Biochemist: The target is the bacterial DNA-binding protein HU-beta: MTKQELMERITETMKIRYERAVSKVDVAAFLESFGDVATTELRAGCEALLPGLGKLAVKQTQPRLGRNPKTGEALEIAGRRAPKFAASKLLKDALQ

The starting minibinder is: SSSEEKKAVLKALGDAVKDLEEAVDEVNKRQDEAEAAILAAAEGEEPEGPEEPPITEDEILSMLSGPIKKAGIAALLFLILMDS

Structure prediction before any mutation:
Amino acid sequence: MTKQELMERITETMKIRYERAVSKVDVAAFLESFGDVATTELRAGCEALLPGLGKLAVKQTQPRLGRNPKTGEALEIAGRRAPKFAASKLLKDALQ
Amino acid sequence: SSSEEKKAVLKALGDAVKDLEEAVDEVNKRQDEAEAAILAAAEGEEPEGPEEPPITEDEILSMLSGPIKKAGIAALLFLILMDS
Repeated sequence: MTKQELMERITETMKIRYERAVSKVDVAAFLESFGDVATTELRAGCEALLPGLGKLAVKQTQPRLGRNPKTGEALEIAGRRAPKFAASKLLKDALQ
Repeated sequence: SSSEEKKAVLKALGDAVKDLEEAVDEVNKRQDEAEAAILAAAEGEEPEGPEEPPITEDEILSMLSGPIKKAGIAALLFLILMDS
């Protein structure tokens, strides 16, 4: 399914199951807000808790010493931004 | 039909999670490649294969944003269907 198709299915499910008229505009706004909050948390160095999915983080690693294999000279390898996603038990169980 | 709906949503959720995991892996792969290029330059060698610049924070977040949104909406739909 595409993102647009998923949004359409949410709109229909809210109407059919919960008798709530939720516009596609509102669903789109939720999606954008969800993404914005998550990326703001990641930019701040926080873990983004993604309900139903798990947690995602982008962590700064520390600089480390490497070696030039030909000369043996030490050189510094700069730290990097390393994303990591950890799926929740709920998600893992659902996808079995 | 409800069972078929749940299967379709579970497949969409699985696909969206896979896309998110692949985006995470691609970011890390590009960082590994940038590190390897730094080491090759320190040895005075020309890098083998395509030389790509280190991925920026903004690019990391841009690569993750779409997969986050798609996975989030698929998870929301799945949770809604499970609630009944």

Where does it sit?

Structural biologist: Binder helix 1 runs past the target's Leu91, Phe85 and Pro83 toward Arg80. Helix 2 covers a hydrophobic surface including the target's Ile10, Phe30, Leu31 and Phe34. Every structure and binding outcome here is computed, not measured.

Biochemist: I'll name substitutions in the binder and the target residues they touch. In Asp32Gln/Ala71Ile, Asp32 starts salt-bridged to Arg80, and Ala71 rests on Leu53. How does binding compare with the starting design's?

Structural biologist: It is predicted to be far worse. Gln32 finds no lasting partner, and Ile71 meets Leu50 instead. Lost charge pairing or crowding could be responsible.

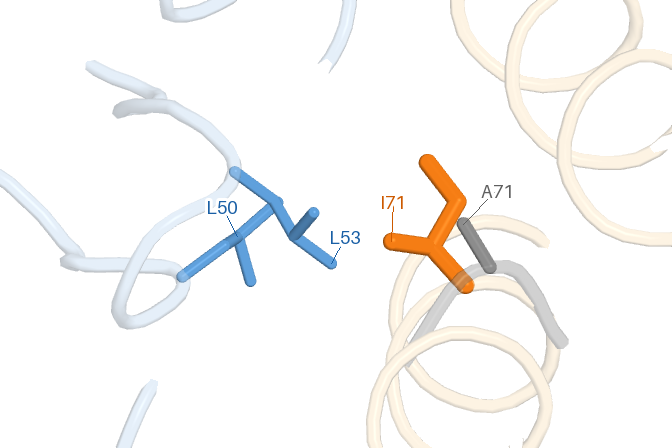
Ala71Ile near target Leu50 and Leu53, with the old side chain gray, the new one orange and target residues blue. Only one of the repeated predictions is pictured each time, with dashes for its possible hydrogen bonds; only those that persist from model to model count as bonds in the text.

Biochemist: Ile60 lies against Arg81, while Lys69 touches Leu31 and Gly35 and pairs with Glu32. Does binding survive Ile60Tyr/Lys69Asp intact?

Structural biologist: No, predicted binding collapses, with no reliable placement of the binder. Asp69 might repel the target's Glu32, or Tyr60 might not fit.

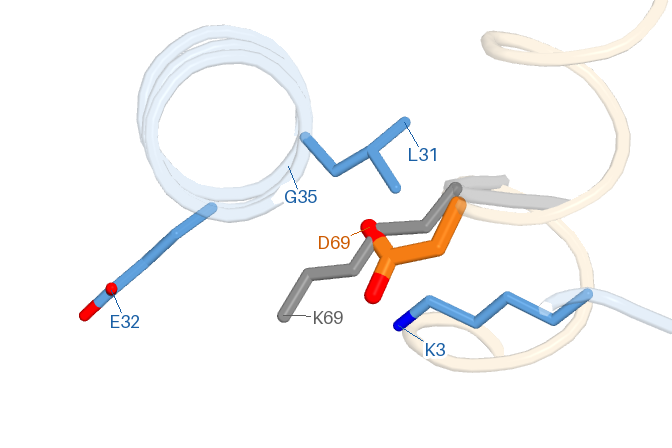
Lys69Asp with target Lys3, Leu31, Glu32 and Gly35.

Biochemist: Ser65Tyr/Lys69Gln changes that lysine and a serine that only grazes Thr39. Is affinity enhanced?

Structural biologist: Yes, in the prediction. Tyr65 covers Gly35 and Asp36, hydrogen bonding to Asp36 and the Glu32 backbone. Gln69 hydrogen bonds to Lys3 and the Leu31 backbone. A neutral amide may suit a spot flanked by opposite charges, though either substitution could contribute. This becomes the working design.

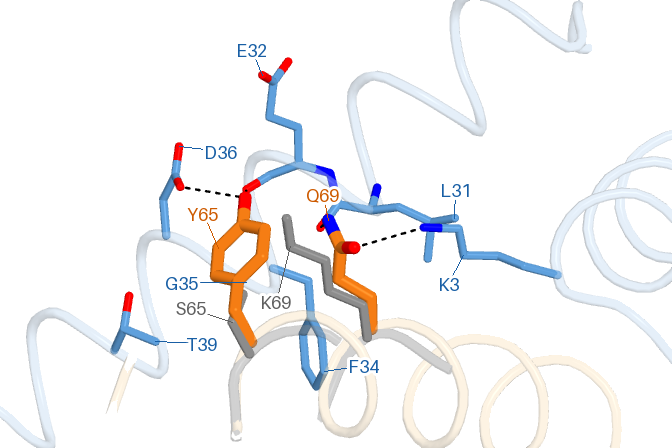
Ser65Tyr/Lys69Gln with target Lys3, Leu31, Glu32, Gly35 and Asp36.

Biochemist: Leu64 lightly touches Leu42, Leu56 and Pro83, and Leu76 sits on Ile10 and Phe30. Is Leu64Tyr/Leu76Thr beneficial?

Structural biologist: It is predicted to be severely detrimental, and no dependable complex emerges. Both substitutions put hydroxyls into greasy surroundings, which may be costly.

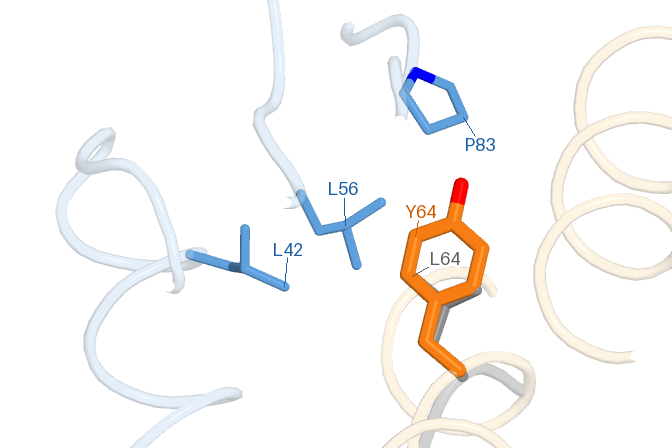
Leu64Tyr with target Leu42, Leu56 and Pro83.

Biochemist: Gly14 skims Leu95, and Val17 contacts Leu91. What happens with Gly14Asp/Val17Thr?

Structural biologist: Predicted binding stays level. Asp14 reaches Leu95, and Thr17 rests on Phe85, perhaps tolerated because it keeps valine's shape.

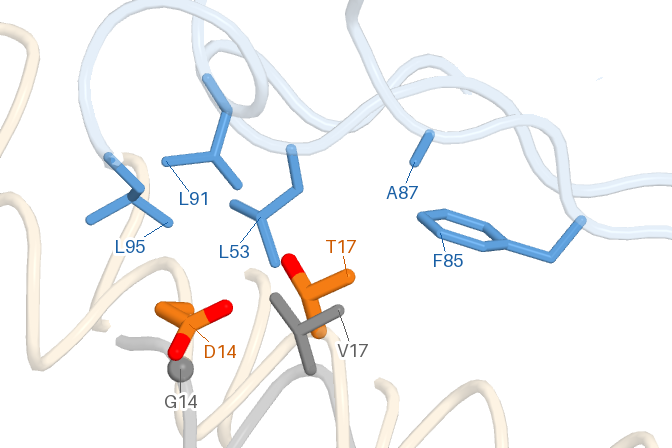
Gly14Asp/Val17Thr with target Phe85, Leu91 and Leu95.

Biochemist: Asp32 pairs with Arg80, and Leu77 lies on Arg9 and Ile10. How does Asp32Tyr/Leu77Tyr compare with the working design?

Structural biologist: It binds far worse in the model. Tyr77 keeps those contacts and adds a hydrogen bond to Thr13, but Tyr32 has no stable partner. Both mutants lacking Asp32 suffer badly, suggesting its salt bridge matters.

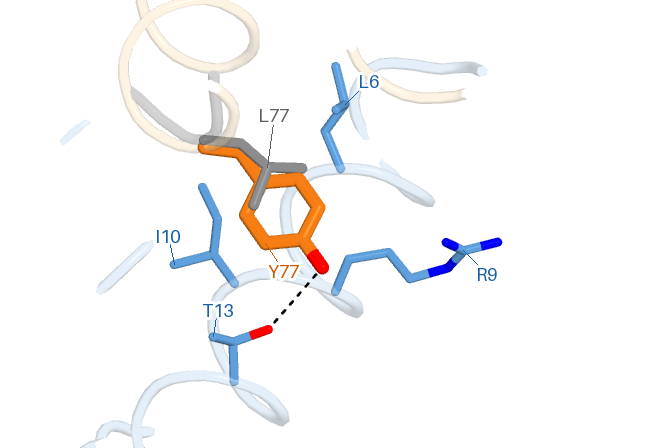
Leu77Tyr with target Leu6, Arg9, Ile10 and Thr13.

Biochemist: Tyr65 bonds to Asp36 and the Glu32 backbone, and Leu76 touches Ile10 and Phe30. Does binding survive Tyr65Thr/Leu76Ile?

Structural biologist: Yes, it is predicted to stay intact. Thr65 merely brushes Thr39, and Ile76 retains Phe30. The tyrosine's bonds look dispensable, hinting that Gln69 supplied more of the earlier gain.

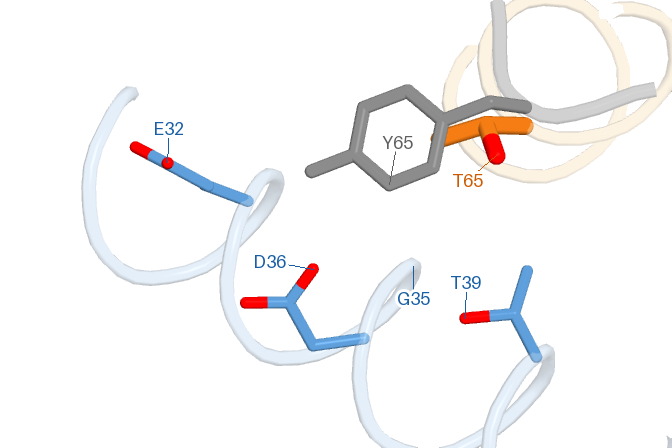
Tyr65Thr with target Glu32, Gly35, Asp36 and Thr39.

Biochemist: Glu35 pairs with Arg64 and touches Ile77, while Leu64 sits near Leu42, Leu56 and Pro83. Does Glu35Leu/Leu64Lys enhance affinity?

Structural biologist: No, predicted affinity falls sharply, and the binder has no convincing position. Burying lysine among nonpolar residues is a plausible cause, although a salt bridge is removed too.

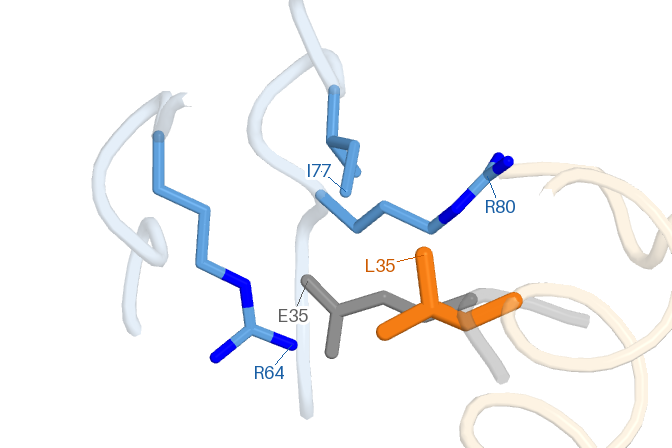
Glu35Leu with target Arg64, Ile77 and Arg80.

Biochemist: Glu5 hardly reaches Arg9 and Thr13, whereas Leu76 rests on Ile10 and Phe30. Can Glu5Trp/Leu76Arg be called beneficial?

Structural biologist: No, the prediction is strongly detrimental. Trp5 leans on Arg9, but Arg76 holds no consistent contact. Given the threonine and isoleucine mutants, position 76 probably needs an aliphatic side chain.

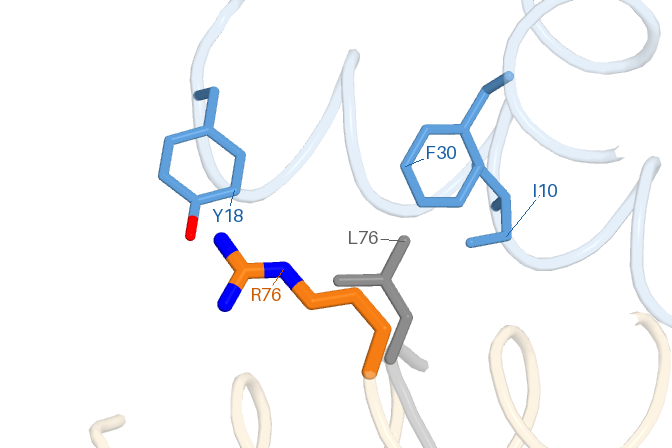
Leu76Arg with target Ile10, Tyr18 and Phe30.

Biochemist: Ala71 touches Leu53, and Leu79 touches Gly52. What does Ala71Tyr/Leu79Met do?

Structural biologist: Predicted binding deteriorates. Tyr71 reaches Leu49 and bonds to the Gly54 backbone, and Met79 meets Leu50 and Leu53, but binder Ile68 loses target Ala38. As with isoleucine, bulk at 71 may disturb the fit.

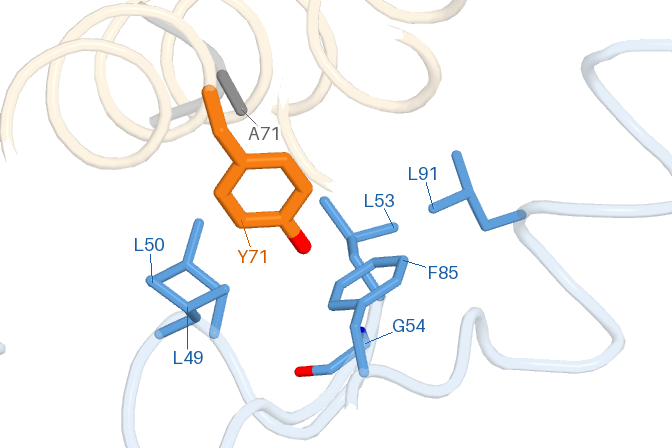
Ala71Tyr with target Leu49, Leu50, Leu53 and Gly54.

Biochemist: Leu10 rests on Ala94, and Glu35 on Ile77, paired with Arg64. How does Leu10Arg/Glu35His compare?

Structural biologist: Modelled binding is comparable. Arg10 bonds to the Ala94 backbone, and His35 lies against Arg80. The Arg64 salt bridge seems expendable, which points toward Lys64 in the Glu35Leu/Leu64Lys mutant.

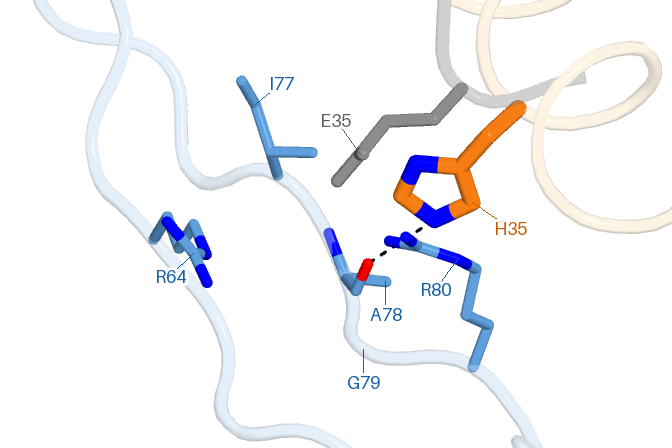
Glu35His with target Arg64, Ile77 and Arg80.

Biochemist: Gln31 touches Arg80 and bonds to the Arg81 backbone, and Ile80 contacts Thr13 and Tyr18. Does binding withstand Gln31Phe/Ile80Ala?

Structural biologist: Yes, predicted binding holds. Phe31 lies against both arginines, and Ala80 makes a backbone hydrogen bond to Arg17. These may offset what is lost.

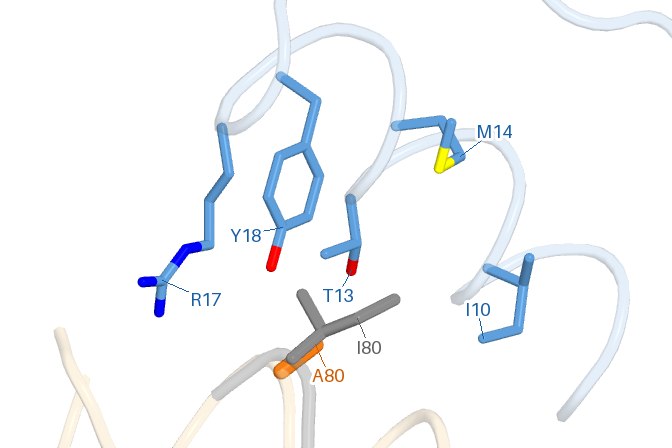
Ile80Ala with target Thr13, Arg17 and Tyr18.

Biochemist: Leu13 contacts Leu91 and Leu95, and Gln69 bonds to Lys3 and the Leu31 backbone. Is affinity higher with Leu13His/Gln69Met?

Structural biologist: No, computed affinity is diminished. His13 sits against Leu53 and Leu91, while Met69 touches Leu31 and Glu32 without those hydrogen bonds. Their loss, or a polar ring among leucines, could explain it.

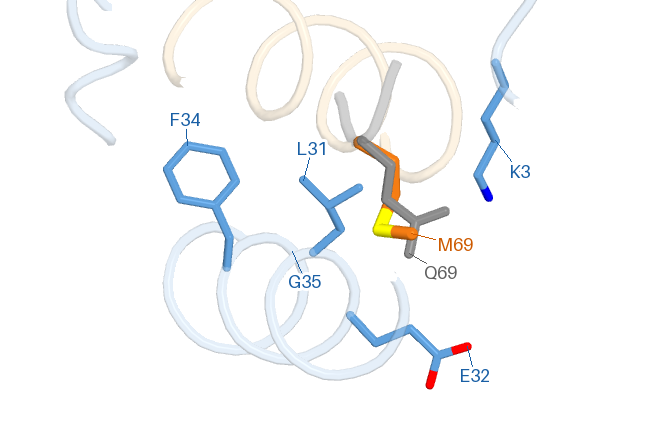
Gln69Met with target Lys3, Leu31 and Glu32.

Biochemist: Leu10 touches Ala94, and Leu20 touches Phe85. Does Leu10Phe/Leu20Phe help?

Structural biologist: No, it is predicted to hurt greatly. Both contacts persist and Phe20 adds Leu56, so the contacts don't explain the loss. The rings may be too bulky.

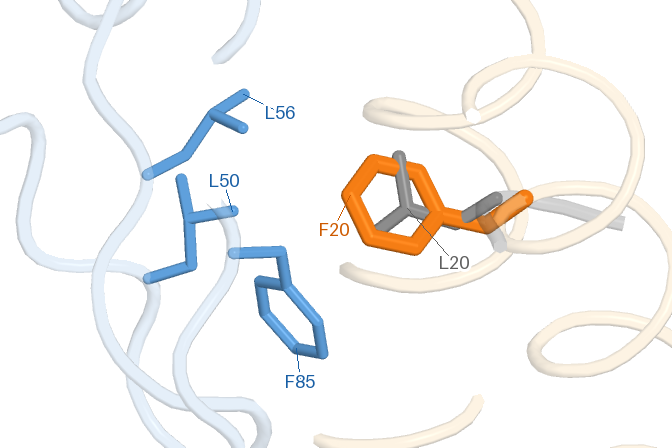
Leu20Phe with target Leu50, Leu56 and Phe85.

Biochemist: Val17 contacts Leu91, and Leu81 contacts Arg17. What happens with Val17Tyr/Leu81Asp?

Structural biologist: Predicted binding deteriorates sharply, although Tyr17 touches Phe85, Leu91 and Leu95, and Asp81 forms a salt bridge with Arg17. Binder Ala71 loses target Leu53. Since threonine was tolerated at 17, tyrosine's size is a suspect.

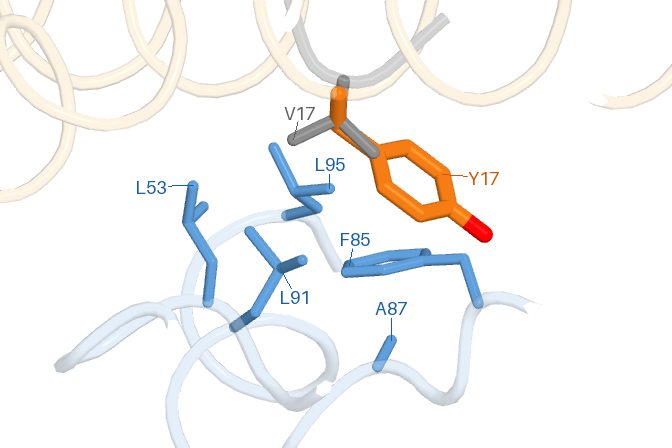
Val17Tyr with target Phe85, Leu91 and Leu95.

Biochemist: Ile73 contacts Leu6, Met7, Ile10 and Leu31, and Phe78 rests on Ala94. How does Ile73Leu/Phe78Asp compare?

Structural biologist: It is predicted to bind better. Leu73 keeps those partners and adds Lys3 and Phe30, while Asp78 only skims Gly52. Leucine may fill the pocket better and favors helices, but removing the ring could also help. This is the new working design.

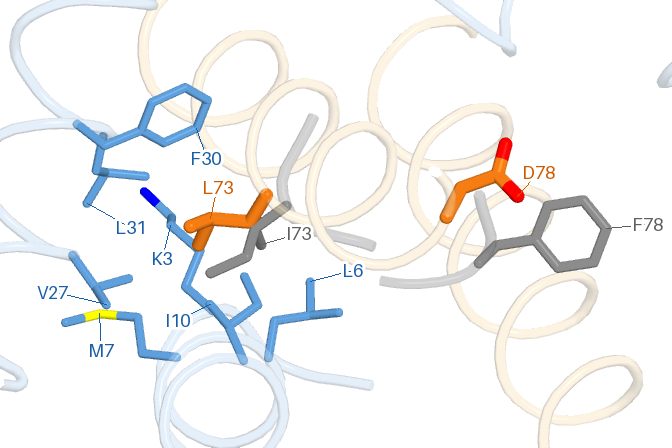
Ile73Leu/Phe78Asp with target Lys3, Leu6, Met7, Ile10, Phe30 and Leu31.

Biochemist: Leu13 now touches Leu53 and Leu91, and Glu21 touches Phe85. Does binding survive Leu13Met/Glu21Gln?

Structural biologist: Yes, it is essentially unchanged in the model. Met13 keeps both leucines and adds Gly52, while Gln21 loosens from Phe85. Methionine probably preserves the needed hydrophobicity.

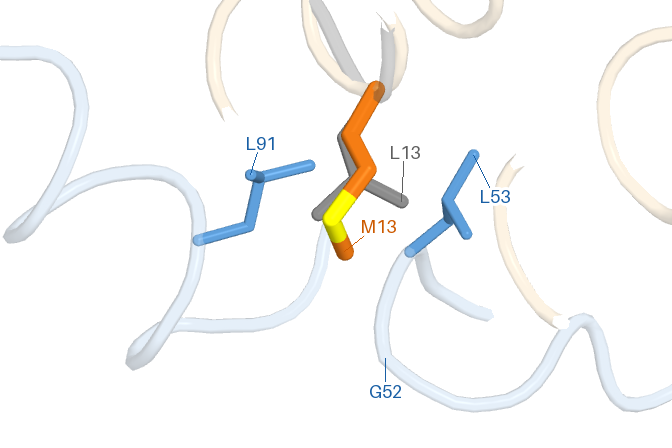
Leu13Met with target Gly52, Leu53 and Leu91.

Biochemist: Glu35 now pairs with Arg64 and Arg80 and touches Ile77, while Ile68 contacts Phe34 and Leu56. Does Glu35Asp/Ile68Val enhance affinity?

Structural biologist: No, predicted affinity is comparable. Asp35 keeps all three partners, and Val68 retains Phe34 alone. Both sites apparently tolerate a shorter side chain of similar chemistry.

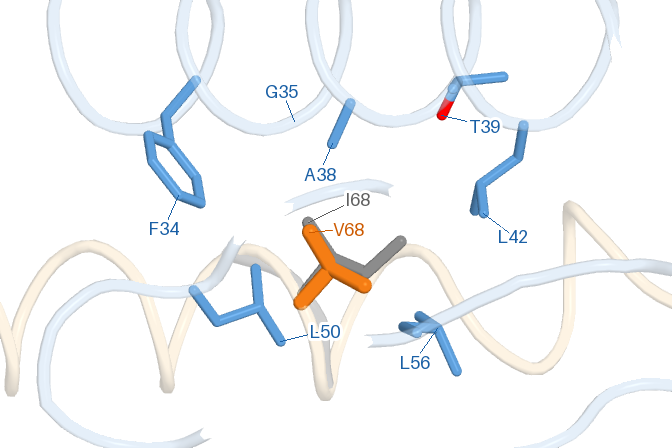
Ile68Val with target Phe34 and Leu56.

Biochemist: Ala75 rests on Pro51, and Met82 grazes Arg17. Is Ala75Ser/Met82Phe beneficial?

Structural biologist: It is predicted to be inconsequential. Ser75 bonds to the Pro51 backbone, perhaps just repaying the cost of shedding water, and Phe82 remains marginal.

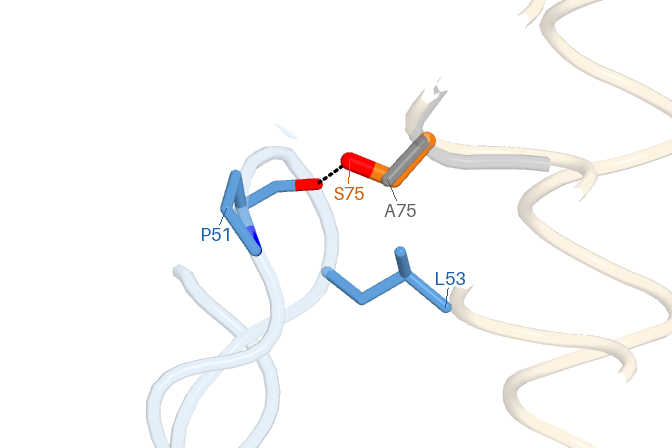
Ala75Ser with target Pro51 and Leu53.

Biochemist: Which design comes out best?

Structural biologist: The one carrying Ser65Tyr/Lys69Gln/Ile73Leu/Phe78Asp, which has a confidently modelled interface and is predicted to bind far better than the start: SSSEEKKAVLKALGDAVKDLEEAVDEVNKRQDEAEAAILAAAEGEEPEGPEEPPITEDEILSMLYGPIQKAGLAALLDLILMDS

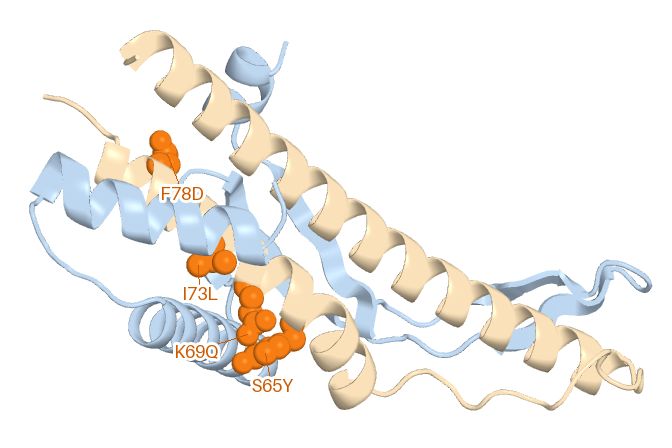
The final complex, with the target pale blue, the binder pale orange and side chains that differ from the start as orange spheres.

Biochemist: So what does this target want from a binder?

Structural biologist: Substitutions came in pairs, so individual roles are inferred. The predictions favor an aliphatic core: binder Leu73 and Leu76 against target Ile10 and Phe30, isoleucine or valine at 68 against target Phe34, and Leu64 retained. Along helix 1, they favor leucine or methionine at 13, a small residue at 17 and leucine at 20, facing the target's Leu53, Phe85 and Leu91.

The favored polar partners are binder Asp32 for target Arg80, and binder Gln69 for target Lys3 and the Leu31 backbone. Binder positions 35 and 65 look more forgiving, and 78 need not be aromatic. The predictions argue against polar or charged residues at 64 and 76, an acid at 69, anything bulky at 71, and rings at 17 or 20, even when these add contacts.